# Redesigning a minibinder against a Clostridium peptidase

Our target was a peptidase from Clostridium, possibly a single domain of it: MKLVCIGDSLTYGYGVSSTSSWVELLKAHFSINVINKGINGDTTSGILSRSYSDIVKEKPNYVIIMAGTNDMLMDYSTKLIKDNIELLLKEAKENNITPILALQPPVISPLAKTYWDSEIDYEKVAISLLDYIRWAKAYCINNNIAFVSFNIVFINKDNIEALYNDGIHPNSEGHKLMFNELSKILNKII

Our starting minibinder: MRRLTREERLRRFAEEDGEIDQEYRAAYEEIDREAGGDEDSEEARELRRELRRAFRELAREVRAAR

This is the structural model for those sequences.
């Protein structure tokens, strides 16, 4: 059983120890071959540009894709994000790889203004993320693609700020929450 | 030259944007190296903010040319 996790800093595990990321927690818990293909700062375009090498040539049974936050922070359109995600999902399926779409946790504006970047329009980021999440859920349902929403489980926490280092990047507790939610889906599939 | 399909255009754009991602990451990592473990300093944060501003402007210009 081989699993590729591809994405950005939220997959790479920026800001947490090498044993605390949700990817490393999966590897330890399921005793399966899990390969982390997260790259800090990557957009959906960056991920698409390397998808053949990092997904198709790896020949995993499953690929977990989580991306789009950096696109929104860089003010790319949600149309571009949707188009790129659609191509990633199509490419995986066409190569007999089962995709799972992970829906990213939100950006926490009060923290991110203070500890990440004061110049970013976080209201626009929030609107874009909501639009993307709504589209992504519908797309996955209509195309029989499994998805996991980290977004909804973070939003449902009483103290969501306690899950972040800087309002963008989850801390170790945030990574554990992502791991727990993903494990529920993987227990049904694996 | 024939017109590119939707997929061909998106993959061409992805190559261009992916190069921007790589340049951004390299510059970001250089700021962190120069900070020498003081990555939370106001100076390092200011440089990273300036870098993000520059790359947002570059990305807008690249997209506008499409």
């Amino acid at each position: 059983m081989k699993l590729v996790c591809i994405g950005d800093s939220l997959t790479y595990g920026y800001g947490v120890s090498s044993t605390s990321s949700w990817v490393e927690l999966l590897k330890a818990h399921f005793s399966i071959n899990v390969i982390n293909k997260g790259i800090n700062g990557d957009t959906t375009s960056g991920i698409l540009s390397r998808s053949y090498s990092d997904i198709v040539k790896e020949k995993p049974n499953y690929v977990i894709i989580m991306a789009g936050t950096n696109d929104m922070l860089m003010d790319y359109s949600t149309k571009l994000i949707k188009d790129n995600i659609e191509l990633l999902l199509k490419e995986a399926k066409e190569n007999n790889i089962t995709p799972i779409l992970a829906l990213q946790p939100p950006v926490i504006s009060p923290l991110a203004k203070t500890y990440w970047d004061s110049e970013i329009d976080y209201e626009k980021v929030a609107i874009s993320l909501l639009d993307y999440i709504r589209w992504a859920k519908a797309y996955c349902i209509n195309n029989n693609i499994a998805f996991v929403s980290f977004n909804i489980v973070f939003i449902n926490k009483d103290n969501i700020e306690a899950l972040y280092n800087d309002g963008i990047h989850p801390n170790s507790e945030g990574h554990k929450l992502m791991f727990n939610e993903l494990s529920k889906i993987l227990n049904k599939i694996i | 030259m024939r017109r590119l399909t939707r997929e061909e255009r998106l993959r061409r754009f992805a190559e261009e944007d992916g190069e921007i991602d790589q340049e951004y990451r390299a510059a970001y990592e250089e700021i962190d190296r120069e900070a020498g473990g003081d990555e939370d300093s106001e100076e390092a944060r200011e440089l990273r903010r300036e870098l993000r501003r520059a790359f947002r402007e570059l990305a807008r210009e690249v997209r506008a040319a499409r």

All structures and binding effects here were predicted by computation, not measured in a laboratory.

## Step 1: p.Asp21Glu

We began in the binder's first helix, where Asp21 hydrogen-bonded to the side chain and backbone of target Thr43, near the like-charged Asp42. The predicted call on p.Asp21Glu: worse, so the starting design remained our baseline.

Glutamate still bonded to Thr43 but lost its backbone, and binder Tyr28 and Arg52 stopped packing against target Trp116. The extra methylene probably overshot a close-fitting site.

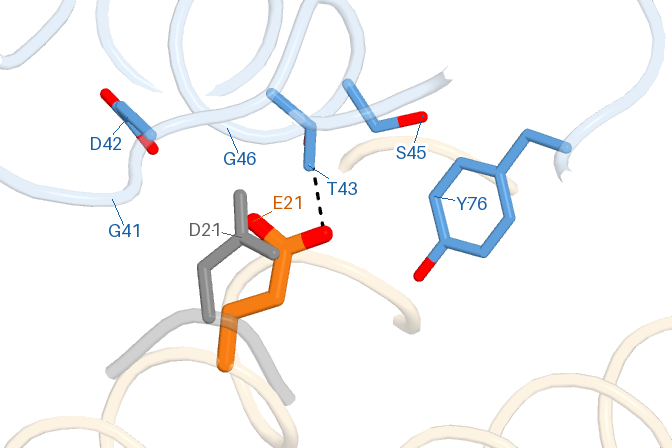
p.Asp21Glu, with the old side chain gray, the new one orange, and target residues including Asp42 and Thr43 blue. In every panel, a dashed line is a polar contact in that particular model; the description keeps to bonds found in a majority of the models.

## Step 2: p.Glu39Leu

Binder Glu39, in the loop between the helices, had no lasting contact with the target. The binder carrying p.Glu39Leu was predicted to outperform the baseline, and became the new one.

Leucine made no steady contact either, so the interface did not explain the gain.

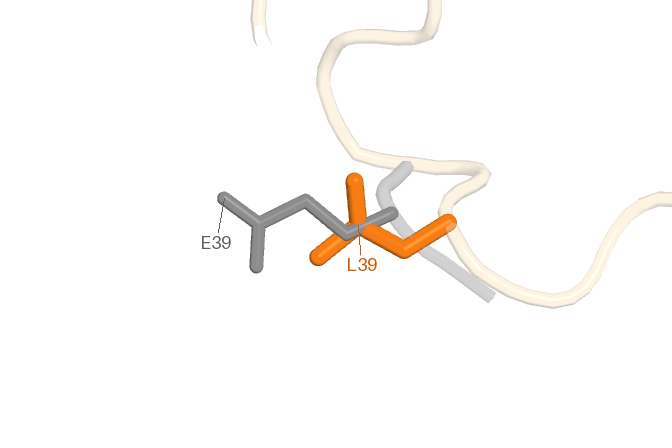
p.Glu39Leu, with no target residue near enough to draw.

## Step 3: p.Arg52Leu

In the second helix, binder Arg52 lay against target Trp116 and formed a salt bridge with Asp117. With p.Arg52Leu, the modelled hold became far looser, and the replacement was dropped.

Leucine touched target Ile120 instead. That hydrophobic contact apparently could not replace a long, positive side chain beside an acidic loop.

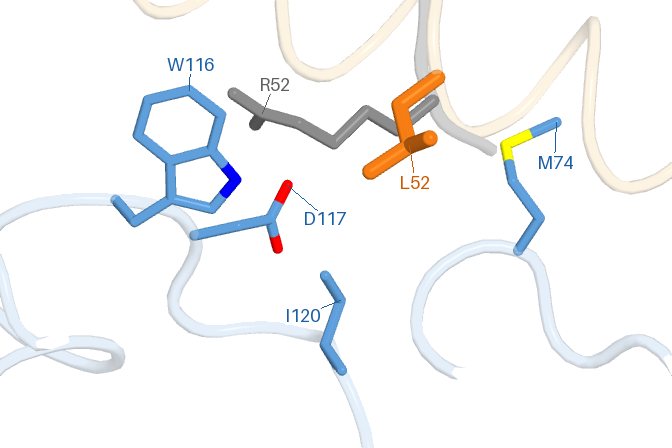
p.Arg52Leu with target Trp116, Asp117 and Ile120.

## Step 4: p.Glu15Asn and p.Arg25Thr

Both replacements were in the first helix. Binder Glu15 grazed target Ser49, while Arg25 met Ile39, bonded to the Asn40 backbone and paired with Asp42. The predicted call: far worse, and neither was kept.

No reliable pose emerged. Losing the salt bridge may have mattered, but this pair could not separate the effects.

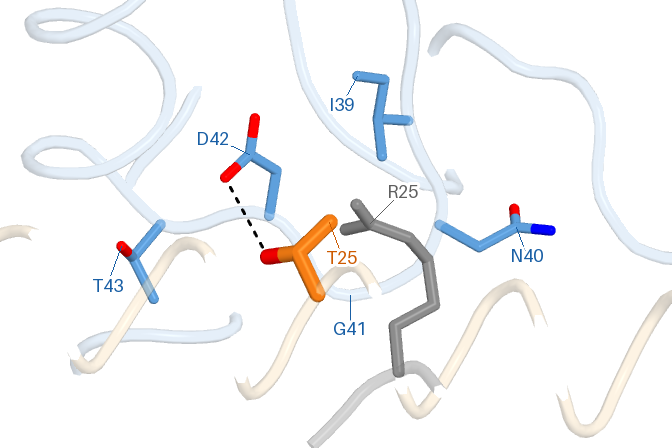
p.Arg25Thr with target Ile39, Asn40 and Asp42.

## Step 5: p.Asp17Asn

Binder Asp17, in the first helix, rested on target Ser45 and hydrogen-bonded to it. The p.Asp17Asn binder was predicted to fall far short of the baseline, and was set aside.

The model could not place it with confidence. Asparagine is nearly aspartate's size, so the charged carboxylate may have been what suited the serine hydroxyl.

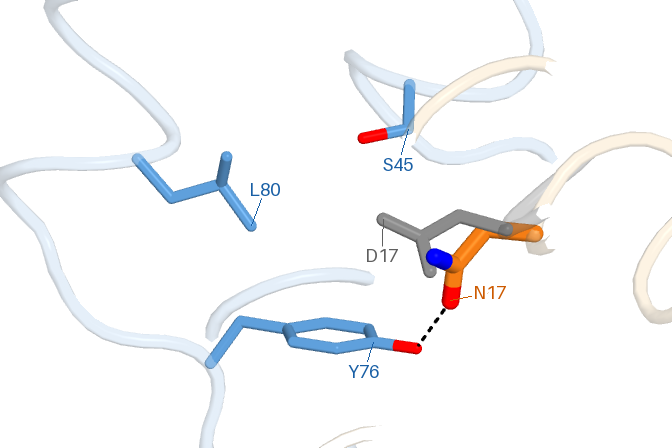
p.Asp17Asn with target Ser45 and Tyr76.

## Step 6: p.Glu15Asn

Next came p.Glu15Asn alone, at the binder position that brushed target Ser49. The computed hold was much looser, and the baseline stood.

Asparagine found no steady partner, and binder Ala14 and Asp17 lost target Ser45. Asparagine favors helices less than glutamate does, which may have unsettled this stretch. It could also have accounted for step 4 by itself.

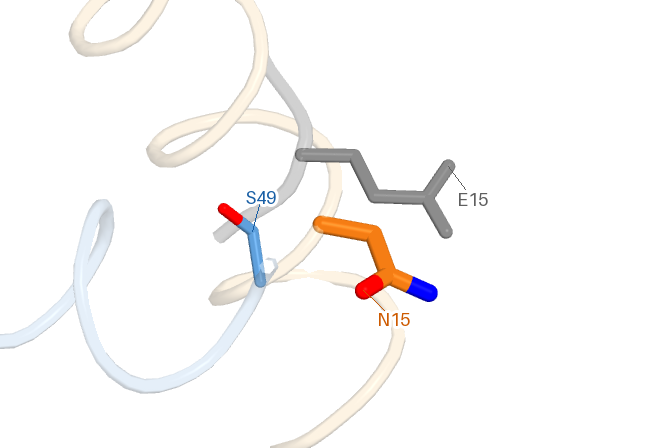
p.Glu15Asn with target Ser49.

## Step 7: p.Asp17Glu

We returned to binder Asp17 and its bond to target Ser45. The predicted call on p.Asp17Glu: far worse, so aspartate stayed.

There was no trustworthy pose to inspect. The charge had been preserved, so together with step 5 this suggested that both length and charge mattered.

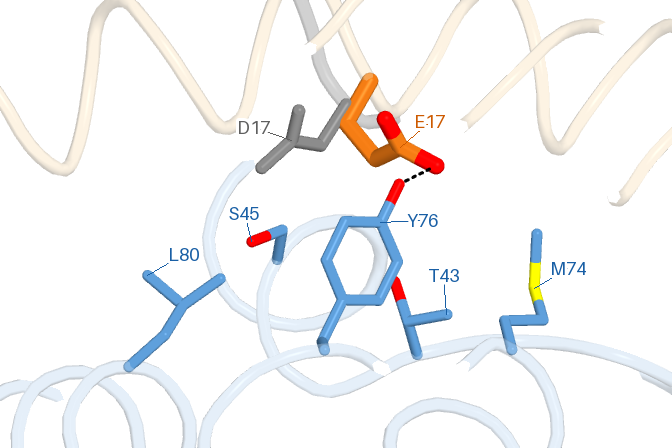
p.Asp17Glu with target Ser45 and Tyr76.

## Step 8: p.Leu10Lys and p.Arg25Glu

In the first helix, binder Leu10 nestled against target Asp83 and Leu87, and Arg25 paired with Asp42. The double variant was predicted to underperform the baseline badly, and was discarded.

Lys10 bridged to target Asp83, which binder Arg6 lost, and approached the positive target Lys79. Glu25 faced the negative target Asp42. Either repulsion could have contributed.

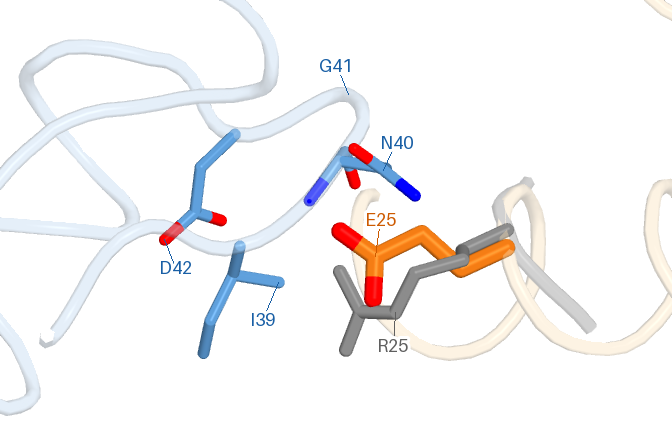
p.Arg25Glu with target Ile39, Asn40 and Asp42.

## Step 9: p.Arg60Lys

Binder Arg60, in the second helix, formed a salt bridge with target Asp75. With p.Arg60Lys, the predicted hold was neither appreciably tighter nor looser, and arginine stayed.

Lysine had no lasting contact, and binder Arg25 lost its bridge to target Asp42. Neither bridge seemed indispensable.

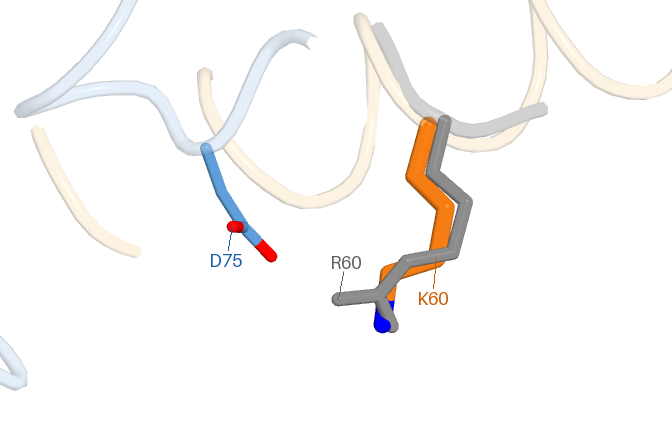
p.Arg60Lys with target Asp75.

## Step 10: p.Arg56Asn and p.Arg60His

Along the same helix, binder Arg56 leaned on target Met74, while Arg60 paired with Asp75. The predicted call: far worse, leaving the baseline unchanged.

Asn56 still touched target Met74, and His60 reached the Met74 backbone, Asp75 and Tyr76. But binder Asp21 lost its backbone bonds to target Thr43 and Gly46. That shift, or the reduced positive charge, may have been responsible; neither replacement was tested alone.

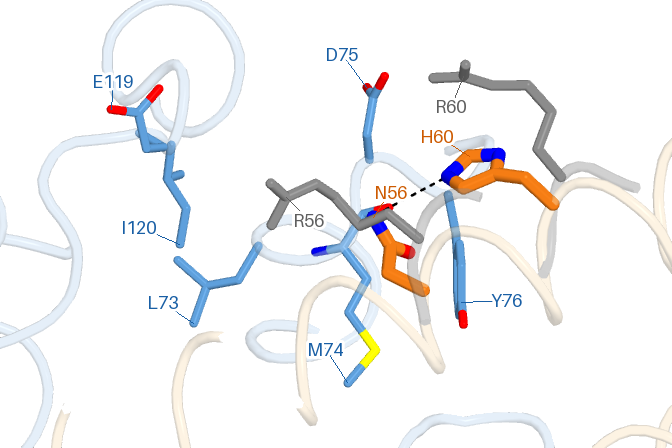
p.Arg56Asn and p.Arg60His with target Met74, Asp75 and Tyr76.

## Step 11: p.Phe55Glu

Binder Phe55, also in the second helix, only skimmed target Met74. The p.Phe55Glu binder was predicted to bind much less well than the baseline, and was not kept.

Glutamate lay against target Met74, a poor partner for a charge. Binder Asp21 lost target Gly46, and binder Tyr28 lost target Trp116. Perhaps the aromatic ring had supported the binder's own helix packing.

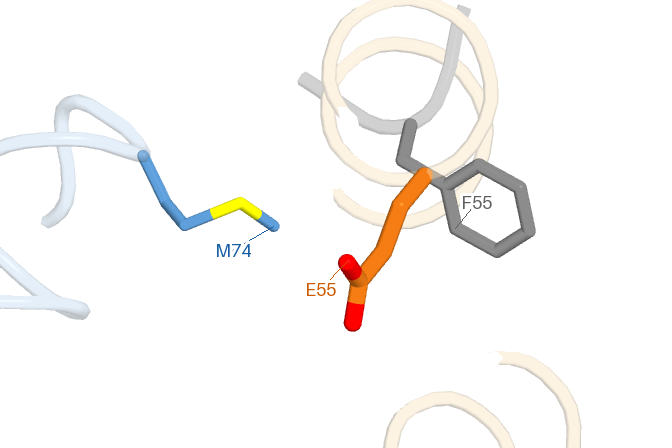
p.Phe55Glu with target Met74.

## Step 12: p.Arg45Leu and p.Arg63Tyr

Near opposite ends of the second helix, binder Arg45 bonded to the backbone of target Thr114, and Arg63 to that of Asp75 while resting on Tyr76. With both replaced, the modelled hold was far looser, and the arginines stayed.

No dependable pose resulted. Arginine is a good donor to backbone carbonyls, and losing either anchor might have been costly.

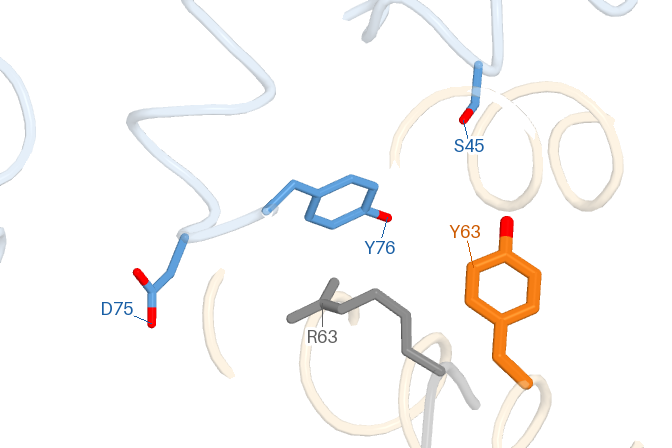
p.Arg63Tyr laid onto the earlier design's pose, with target Asp75 and Tyr76.

## Step 13: p.Tyr24Arg and p.Tyr28Leu

Back in the first helix, binder Tyr24 had no steady target partner, and Tyr28 touched target Trp116. The predicted call: better, and this pair joined Leu39 in the new baseline.

Arg24 bonded to the backbone of target Gly41 and lay against Met74, while Leu28 made no lasting contact. Arginine's reach and polar tip offered a plausible explanation, although neither replacement was isolated.

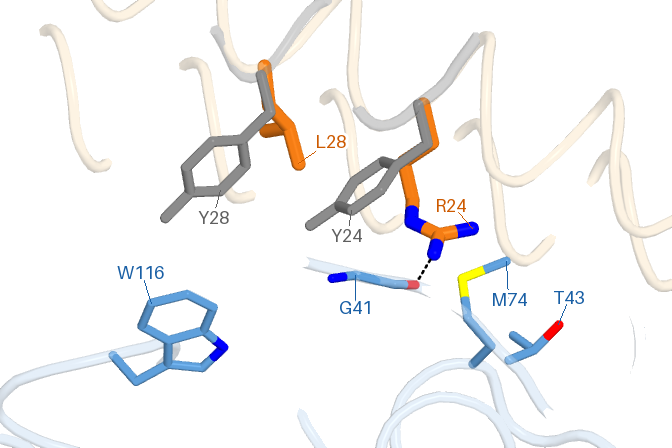
p.Tyr24Arg and p.Tyr28Leu with target Gly41, Met74 and Trp116.

## Step 14: p.Arg24Glu and p.Arg49Lys

Binder Arg24 now engaged target Gly41 and Met74, and Arg49, in the second helix, lay along target Asp117 and Glu119. The binder with both replacements was predicted to trail the baseline by a wide margin, and was dropped.

Its pose was uncertain. Glutamate cannot donate a hydrogen bond to a backbone carbonyl, making it the likelier cause, but the lysine could not be cleared.

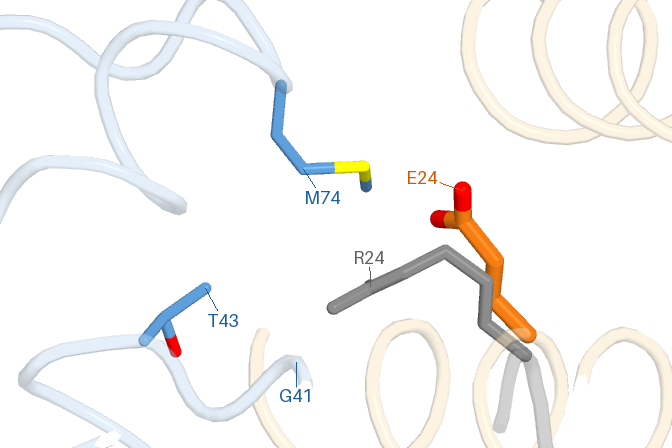
p.Arg24Glu laid onto the earlier design's pose, with target Gly41 and Met74.

## Step 15: p.Leu10Ile and p.Asp17Glu

In the first helix, binder Leu10 met target Asp83 and Leu87, and Asp17 met Ser45 and Tyr76. With the two replacements, the computed hold was looser, and the baseline remained.

Isoleucine kept leucine's partners. Glu17 left target Ser45 and bonded to Tyr76, while binder Asp21 lost the target's Thr43 and Gly46 backbones. Given step 7, the longer acid was the more probable cause.

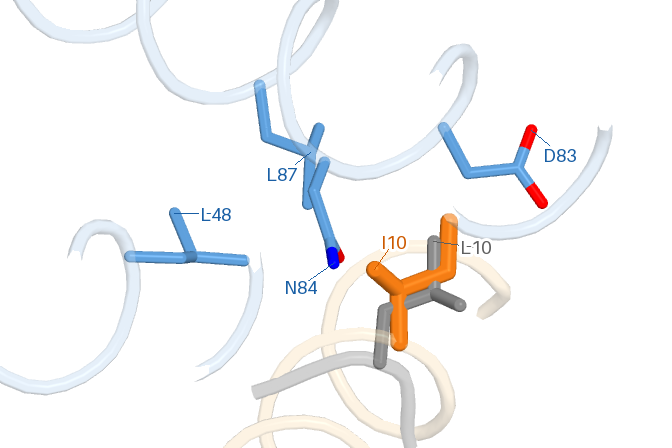
p.Leu10Ile with target Asp83 and Leu87.

## Step 16: p.Leu47Ala

Binder Leu47, in the second helix, had no persistent target contact. The predicted call on p.Leu47Ala: no real difference, and leucine stayed.

Alanine was equally uninvolved, so side-chain size here seemed to matter little.

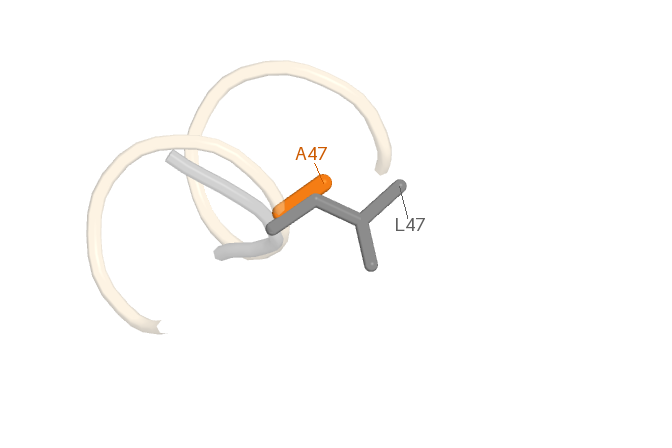
p.Leu47Ala, with no target residue near enough to draw.

## Step 17: p.Asp21Glu

In this baseline, binder Asp21 bonded to the side chain of target Thr43 and the backbones of Thr43 and Gly46, close to Asp42. The p.Asp21Glu binder was predicted to underperform the baseline, and was not adopted.

Glutamate traded those bonds for one to target Tyr76, and binder Arg25 lost the target's Asn40 backbone. Even with the nearby like charge relieved, the longer side chain apparently fitted less well, as in step 1.

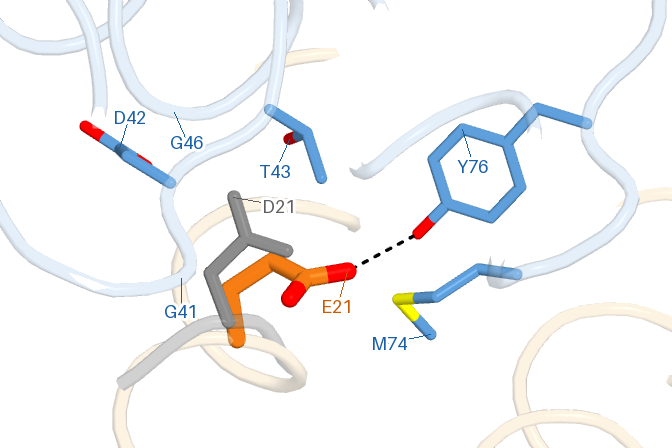
p.Asp21Glu with target Thr43, Gly46 and Tyr76.

## What the predictions favored

The best design carried p.Tyr24Arg, p.Tyr28Leu and p.Glu39Leu. It had a confidently modelled interface and was predicted to bind better than the start.

Its sequence: MRRLTREERLRRFAEEDGEIDQERRAALEEIDREAGGDLDSEEARELRRELRRAFRELAREVRAAR

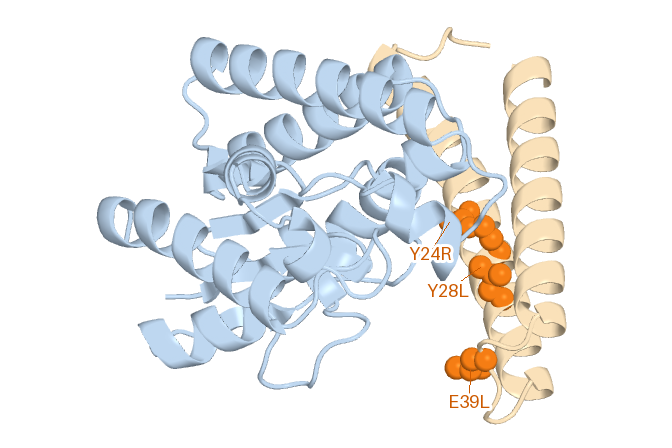
The final complex, with the target pale blue, the binder pale orange, and side chains that differ from the start as orange spheres.

On the first helix, the predictions favored short acids at binder positions 17 and 21, fitted to the target's Thr43, Ser45 and Gly46. They favored Arg24, tested together with Leu28, reaching target Gly41 and Met74. Binder Leu10 covered target Leu87, and arginines at 6, 11 and 25 met target acids, though none of these was tested alone.

On the second helix, they favored long, positive side chains, most clearly binder Arg52 against target Trp116 and Asp117. Binder Arg49, Arg53 and Arg56 lined the same acidic loop, with Arg45 and Arg63 holding target backbone at either end. Binder positions 47 and 60 tolerated the replacements tried, and Leu39 helped for reasons the contacts did not reveal.

The predictions argued against lengthening either aspartate, neutralizing Asp17, or stripping arginines from the binding face. They also warned against treating a light contact as expendable, since replacing binder Glu15 with asparagine or Phe55 with glutamate sharply weakened predicted binding.